The target was a plasmid stabilization system protein from Planctomycetota, or possibly one domain of it.

Target sequence: MRYRVLLSDELLAGVERHLDYLEQQSGGPGVAARWWEKAVEQVLSLDQMPNRCPLAPENDFEELTIRMLIVDRCLFLFTVDEKESVVRVLKMRHGSQSPRPL

Starting antibody Fv: VH: EVQLLESGGGLVQPGGSLRLSCAASGFRIRLYGMNWVRQAPGKGLEWVSSIEGGRGSTYYADSLKGRFTISRDNSKNTLYLQMNSLRAEDTAVYYCARVSKFALYIWGQGTLVTVSS VL: QSVLTQPPSASGTPGQRVTISCTGTSSNLGAGNDVSWYQQLPGTAPKLLIYGNNKRPSGVPNRFSGSKSGTSASLAISGLRSEDFADYYCGTINYSEGSVVFGGGTRLEIK

This is the structural model for those sequences.
Amino acid sequence: MRYRVLLSDELLAGVERHLDYLEQQSGGPGVAARWWEKAVEQVLSLDQMPNRCPLAPENDFEELTIRMLIVDRCLFLFTVDEKESVVRVLKMRHGSQSPRPL
Amino acid sequence: EVQLLESGGGLVQPGGSLRLSCAASGFRIRLYGMNWVRQAPGKGLEWVSSIEGGRGSTYYADSLKGRFTISRDNSKNTLYLQMNSLRAEDTAVYYCARVSKFALYIWGQGTLVTVSS
Amino acid sequence: QSVLTQPPSASGTPGQRVTISCTGTSSNLGAGNDVSWYQQLPGTAPKLLIYGNNKRPSGVPNRFSGSKSGTSASLAISGLRSEDFADYYCGTINYSEGSVVFGGGTRLEIK
């Protein structure tokens, strides 16, 4: 079964902030571009077997089942809607940041 | 099912302008690095311009010196190349290409631009 | 200077193996950027043959192989066939400069 992967506006805004951070740290755009090119392939791969990903600590705050996909120390937090066959990627954070309510 | 289709090529006089389009299907253009690459008759591949996935930062080959502008319309899932102050040496087939696996993975079939008096 | 140098031509006979070289600089291939290879059959758009120095997209036969060492890269084609008559380009995305560079291309003739 294949799922439709939906990326929220909040997620995309978080991605853009992370890209700005990577650019500042590297002094150039190449590191940021390379990171996102890797990350987007992994995020969109959630169209198959999204339940392979571990549960996120954010579940302590939510009634929903929140899973995480890890890319280079960043966590992409998502839910799986089995009824609609949809994966909703809601937010990203760095793994060193504390989990917070969504 | 992933496809790119260029359009908007044609005959134009030197000094003129032309806007090329690249319609993307099977993926969201906002998410991927997109490129224009051209090939003059009998010549090799020459990179023209890129726009990054995500925030959309843009880059250009030095030889174009501000005459060309890459852009995208995410709601129409379409990449554009605005070409101004065209010269005979801009005559080429123009391809759009999508980045994946750190390479130009998906290519369109190209659109011909002829700059001639 | 982001220049990739290829021989302008190569040739072989059906069933043979041919290699096509691509020589870069310390600022492109020597800076850890991957090499990719593109095939352009007569009258068609380029098609990716090799990414990540030595990896094949789905549908590309394993008789096409790539390698990279330092500033040099190579495309090898074994078991040459008449349909391999094409132009072959090496290329790299230079992430430190935000640019894309191609070699000048190699016309492969099958005799």

The site was largely helical, with hydrophobic residues such as Leu12, Trp36, Val40 and the strand residue Leu7 lying among acidic ones, including Glu16, Asp20, Glu23, Glu37 and Glu41. Residues are numbered sequentially along each chain, not by an antibody convention, and heavy-chain or light-chain marks those of the binder. All structures and binding effects described here were predicted by computation, and none was measured. The starting Fv served as the running best until a mutant surpassed it.

The heavy-chain Gly53→Ile mutant was predicted to lose much of its affinity. Gly53, in CDR-H2, had only grazed the target's Trp36, and with isoleucine there the Fv could not be placed reliably on the target. A branched side chain may have been too large for this spot, or the loop may have needed glycine's backbone freedom.

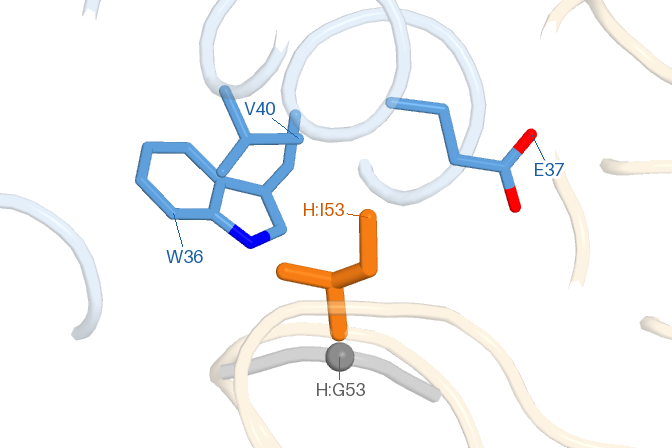
Heavy-chain Gly53→Ile laid onto the earlier pose near target Trp36, Glu37 and Val40, with the old side chain gray, the new one orange and target residues blue. Dashes in these pictures mark polar contacts in a single prediction; the text goes by what most predictions agree on, which may be fewer bonds.

In the model, heavy-chain Arg28→Asn appeared to leave the binder far worse at binding the target. Arg28, in CDR-H1, had lightly brushed the target's Leu7, and the shorter, uncharged asparagine gave no dependable complex. So faint a contact did not explain so large a loss.

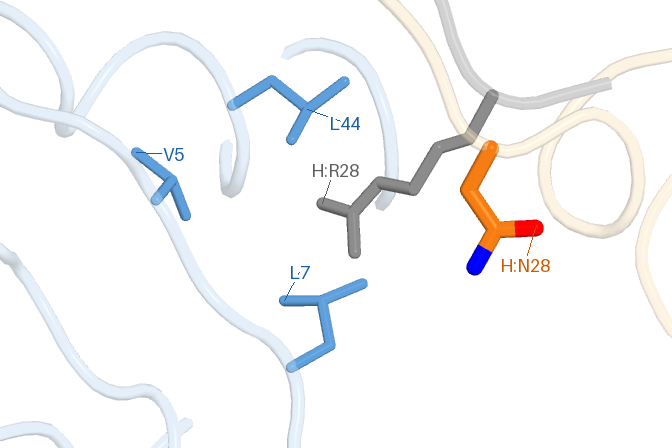
Heavy-chain Arg28→Asn beside target Val5, Leu7 and Leu44.

The computed verdict on heavy-chain Gly53→Ala was sharply reduced binding. Alanine added only a methyl group next to the target's Trp36, yet the binding geometry again became uncertain. This suggested that the position needed glycine itself, and that smallness was not enough.

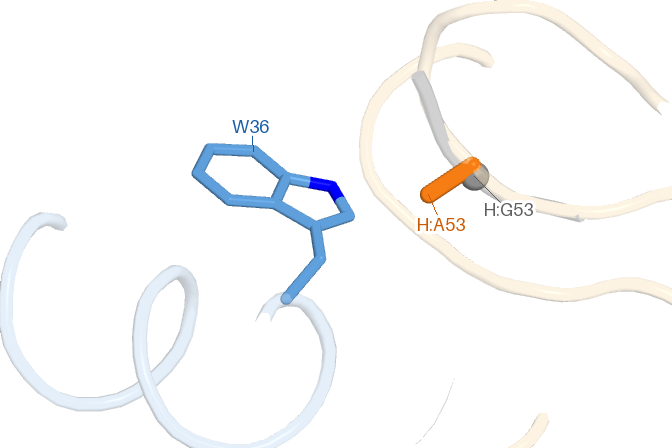
Heavy-chain Gly53→Ala laid onto the earlier pose near target Trp36.

What heavy-chain Arg28→Met, heavy-chain Tyr59→Val and light-chain Ser96→His did together was raise predicted binding. Met28 gave up arginine's slight touch on the target's Leu7, and Val59, in CDR-H2, lost tyrosine's packing against Pro29. Neither serine nor histidine at light-chain position 96, in CDR-L3, engaged the target consistently. The contacts thus offered no explanation, and no single swap could be credited. This mutant became the running best.

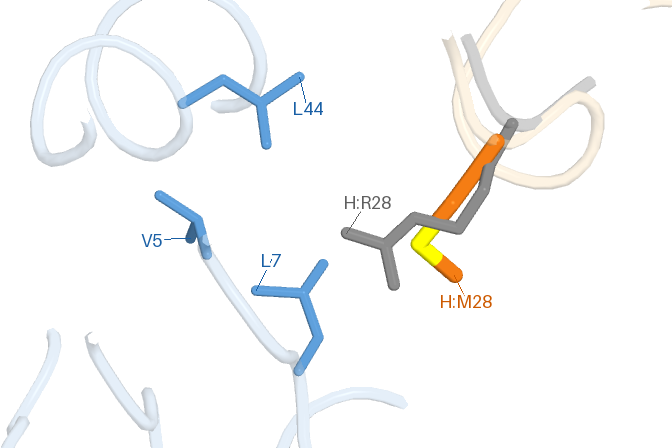
Heavy-chain Arg28→Met beside target Val5, Leu7 and Leu44.

With heavy-chain Val59→Tyr installed, the Fv was predicted to be a superior binder. Restoring the original tyrosine recovered the packing on the target's Pro29, although heavy-chain Tyr32 lost contact with Val40. Aromatic rings stack well against proline, which valine was probably too short to reach. The preceding gain therefore seemed to have come despite the valine. This mutant became the running best, carrying heavy-chain Met28 and light-chain His96 forward.

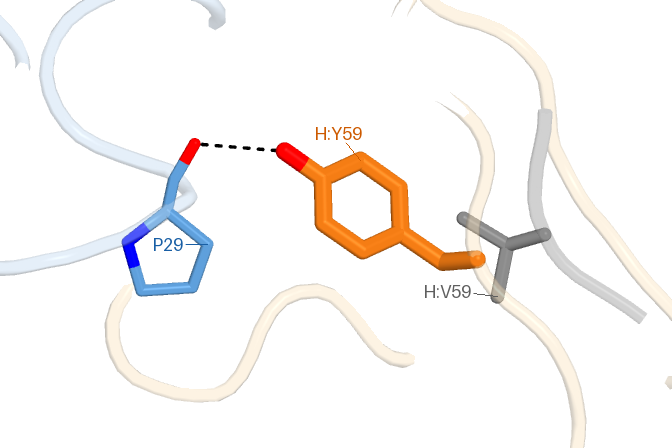
Heavy-chain Val59→Tyr beside target Pro29.

Heavy-chain Phe102→Trp seemed, in the prediction, to hurt binding badly. Phe102, in CDR-H3, had rested against the target's Arg34, Glu37 and Lys38, whose side chains offer nonpolar stems beneath their charged tips. Tryptophan yielded no trustworthy arrangement, perhaps because its larger ring system did not fit among them.

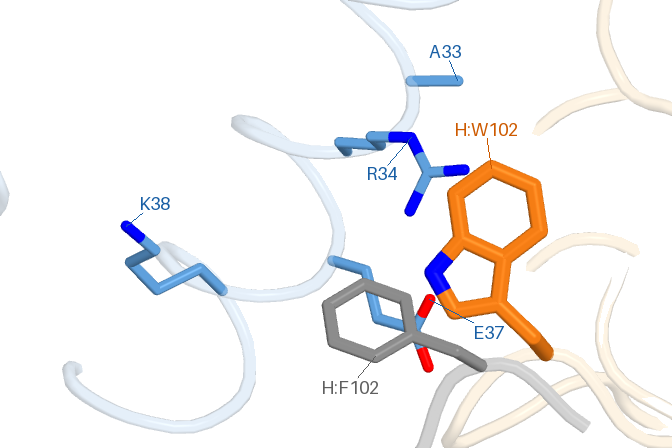
Heavy-chain Phe102→Trp among target Ala33, Arg34, Glu37 and Lys38.

The mutant combining heavy-chain Leu31→Gln, heavy-chain Phe102→Trp and light-chain Tyr95→Thr lost a great deal of predicted affinity. Leu31, in CDR-H1, had packed against the target's Leu7, Val40 and Leu44 and made a backbone hydrogen bond to Trp36. Tyr95, in CDR-L3, had covered Gly30, Ala33, Arg34 and Glu37, hydrogen bonding to the last. No reliable complex emerged. Because the tryptophan had done as much alone, the other two swaps could not be judged.

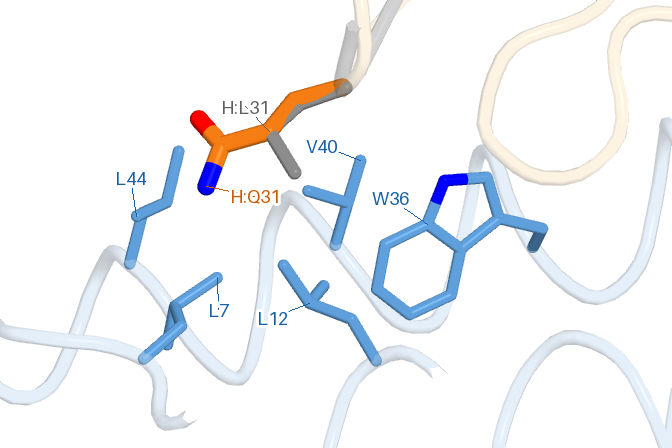
Heavy-chain Leu31→Gln laid onto the earlier pose near target Leu7, Leu12, Trp36, Val40 and Leu44.

In the model, heavy-chain Tyr59→Asp appeared to make the Fv a much poorer binder. The ring that had lain on the target's Pro29 was gone, and the Fv found no settled position. Valine had also lacked that contact without unsettling the complex, so the added negative charge, facing an acidic site, was a plausible further cost.

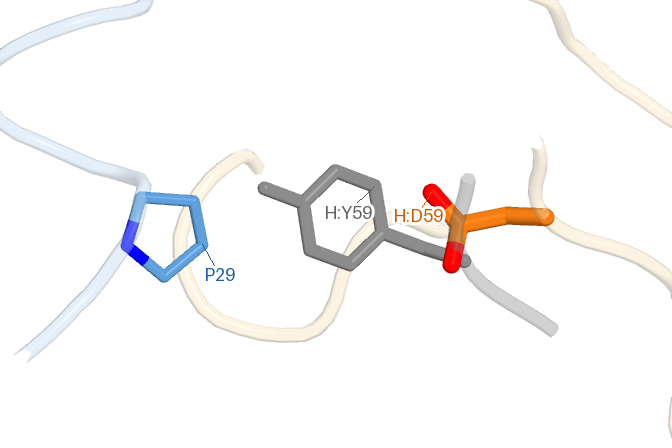
Heavy-chain Tyr59→Asp beside target Pro29.

The verdict on light-chain Tyr95→Leu was reduced binding in the prediction. Leucine only skimmed the target's Pro29, Ala33 and Arg34, losing tyrosine's broad packing and its hydrogen bond to Glu37. Elsewhere, heavy-chain Leu31 gained packing on Trp36, Tyr32 on Val40, and Lys101 a backbone hydrogen bond to Glu37. These evidently did not make up for the ring and hydroxyl.

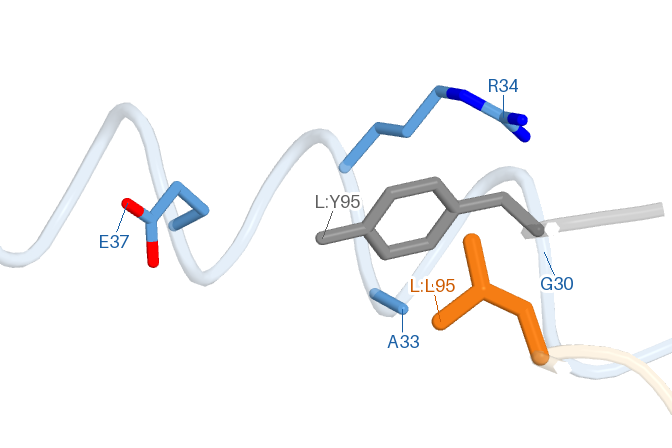
Light-chain Tyr95→Leu beside target Gly30, Ala33, Arg34 and Glu37.

What heavy-chain Gly53→Asp did was cut predicted binding severely. As with isoleucine and alanine, the light touch on the target's Trp36 gave way to an ill-defined complex. Since bulky, small and charged replacements all behaved alike, tight space or backbone geometry seemed a likelier cause than any particular chemistry.

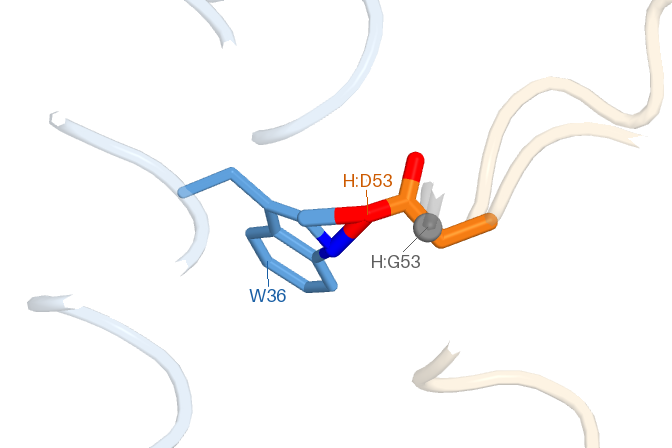
Heavy-chain Gly53→Asp beside target Trp36.

With light-chain Tyr95→Asp in place, the Fv was expected to be a far inferior binder. Aspartate formed a salt bridge with the target's Arg34, and the heavy chain gained the same contacts as in the leucine mutant. Tyrosine's packing and hydrogen bond were lost, however. An exposed ion pair was probably poor compensation, especially with the target's like-charged Glu37 nearby.

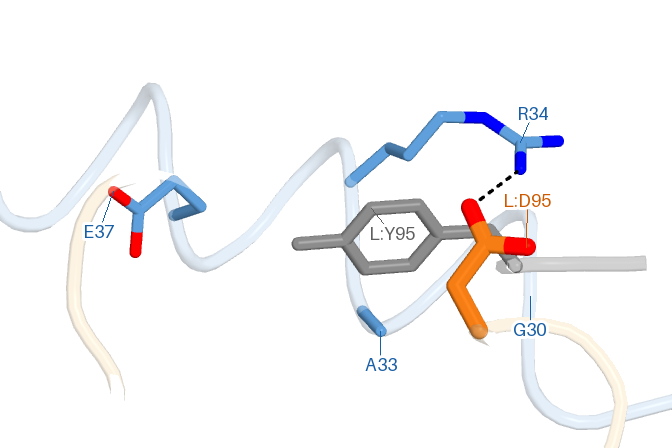
Light-chain Tyr95→Asp beside target Gly30, Ala33, Arg34 and Glu37.

Heavy-chain Gly54→Leu seemed, by computation, to help binding greatly. Gly54, in CDR-H2, had made only glancing contact with the target's Glu16 and Trp36, whereas leucine packed against both and against Leu12 and Val15. Heavy-chain Arg30 ceased to pack on Leu12. The leucine apparently filled a hydrophobic space that glycine had left vacant, showing how differently two adjacent glycines could respond. This mutant became the running best.

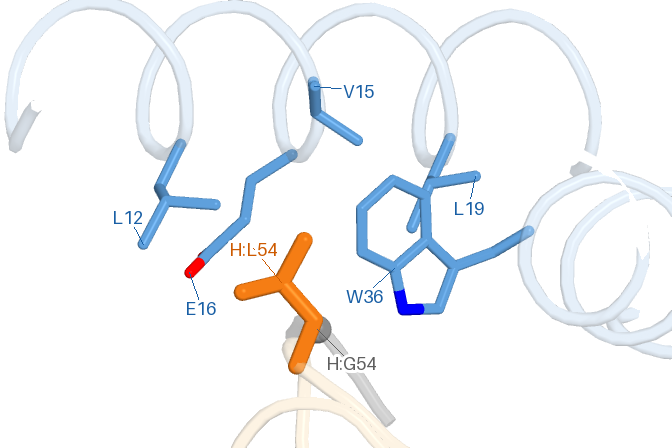
Heavy-chain Gly54→Leu among target Leu12, Val15, Glu16, Leu19 and Trp36.

The mutant bearing heavy-chain Arg55→Tyr, Tyr59→Phe and Phe102→Ala suffered a large drop in predicted affinity. Arg55, in CDR-H2, had packed on the target's Glu16 and Leu19 and formed salt bridges with Asp20 and Glu23. Tyrosine packed on Leu19, Asp20 and Glu23 and hydrogen bonded to Asp20, but offered no charge. Phe59 kept the Pro29 contact, while Ala102 scarcely reached Arg34 and Glu37. Heavy-chain Lys101 gained a salt bridge with Glu41, and Tyr32 lost Leu44. The missing arginine and phenyl ring were both plausible causes, but could not be separated.

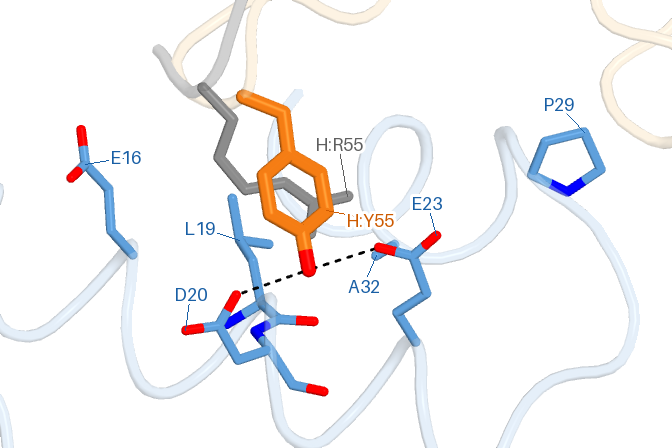
Heavy-chain Arg55→Tyr near target Glu16, Leu19, Asp20 and Glu23.

In the model, heavy-chain Ser100→Tyr appeared to weaken binding considerably. Ser100, in CDR-H3, had hydrogen bonded to the target's Glu41, whereas tyrosine merely packed against it. Heavy-chain Lys101 gained a salt bridge to that glutamate, but Tyr32 came away from Leu44. The large ring may have disturbed a fit that suited a compact hydroxyl.

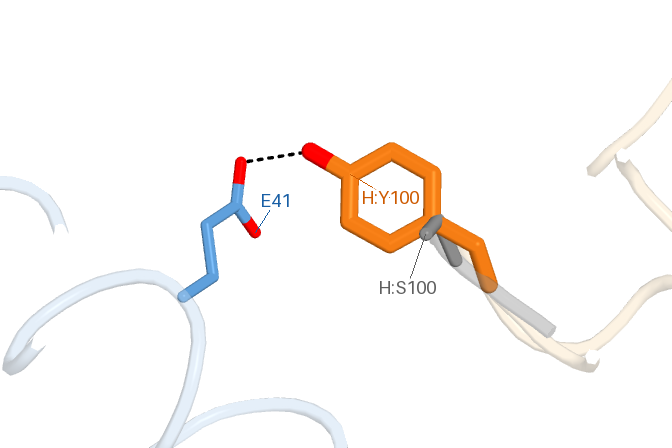
Heavy-chain Ser100→Tyr beside target Glu41.

The predicted verdict on light-chain Tyr95→Lys was greatly reduced binding. Despite its positive charge, lysine did not take over the bond to the target's Glu37, and it only brushed Gly30 and Arg34. Heavy-chain contacts also lapsed, between Leu54 and target Leu12, Arg55 and Glu16, and Tyr59 and Pro29. With leucine, aspartate and lysine all falling short, tyrosine's pairing of ring and hydroxyl seemed to be what mattered.

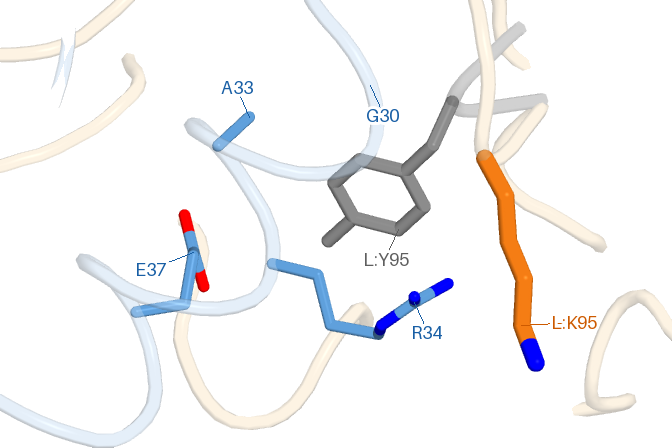
Light-chain Tyr95→Lys beside target Gly30, Ala33, Arg34 and Glu37.

What heavy-chain Leu31→Ser, heavy-chain Leu54→His and light-chain Tyr95→Asp did jointly was lower modelled binding steeply. Polar residues replaced the leucine on the target's Leu7 and Val40, the leucine on Leu12, Val15 and Trp36, and the tyrosine at Glu37, and no credible complex resulted. Losing both leucines may have contributed, but the aspartate had already been very costly alone.

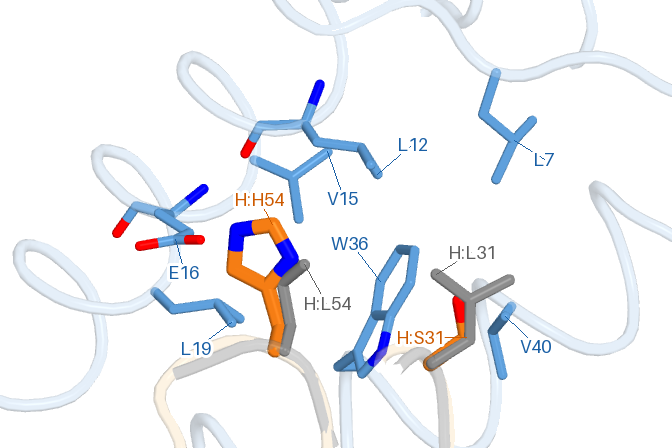
Heavy-chain Leu54→His and Leu31→Ser laid onto the earlier pose near target Leu7, Leu12, Val15, Trp36 and Val40.

The best design overall carried heavy-chain Arg28→Met and Gly54→Leu together with light-chain Ser96→His. Its interface was modelled with confidence, and it was predicted to bind far better than the starting Fv.

Its sequence was: VH: EVQLLESGGGLVQPGGSLRLSCAASGFMIRLYGMNWVRQAPGKGLEWVSSIEGLRGSTYYADSLKGRFTISRDNSKNTLYLQMNSLRAEDTAVYYCARVSKFALYIWGQGTLVTVSS VL: QSVLTQPPSASGTPGQRVTISCTGTSSNLGAGNDVSWYQQLPGTAPKLLIYGNNKRPSGVPNRFSGSKSGTSASLAISGLRSEDFADYYCGTINYHEGSVVFGGGTRLEIK

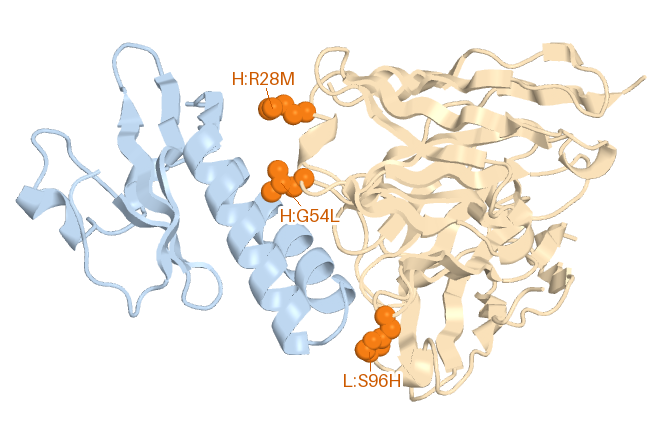
The whole final complex, with the target pale blue, the binder pale orange and side chains that differ from the start as orange spheres.

Taken together, the predictions favored a binder that covered the target's hydrophobic surface and supplied partners for the acids around it. The clearest gain came from leucine at heavy-chain position 54, against Leu12, Val15 and Trp36. Also favored were an aromatic ring at heavy-chain 59 for Pro29, phenylalanine at heavy-chain 102 for Arg34, Glu37 and Lys38, a small hydroxyl at heavy-chain 100 for Glu41, and tyrosine at light-chain 95 to pack and hydrogen bond at Glu37. Heavy-chain Leu31 and Tyr32 covered Leu7, Val40 and Leu44, while heavy-chain Arg30 and Arg55 paired with Glu16, Asp20 and Glu23, although none of these four was changed alone. Heavy-chain Met28 and light-chain His96 helped as a pair, for reasons the contacts did not reveal.

The predictions argued against replacing heavy-chain Gly53, enlarging heavy-chain positions 100 or 102, placing asparagine at heavy-chain 28, and trading either heavy-chain Tyr59 or light-chain Tyr95 for an aliphatic or charged side chain.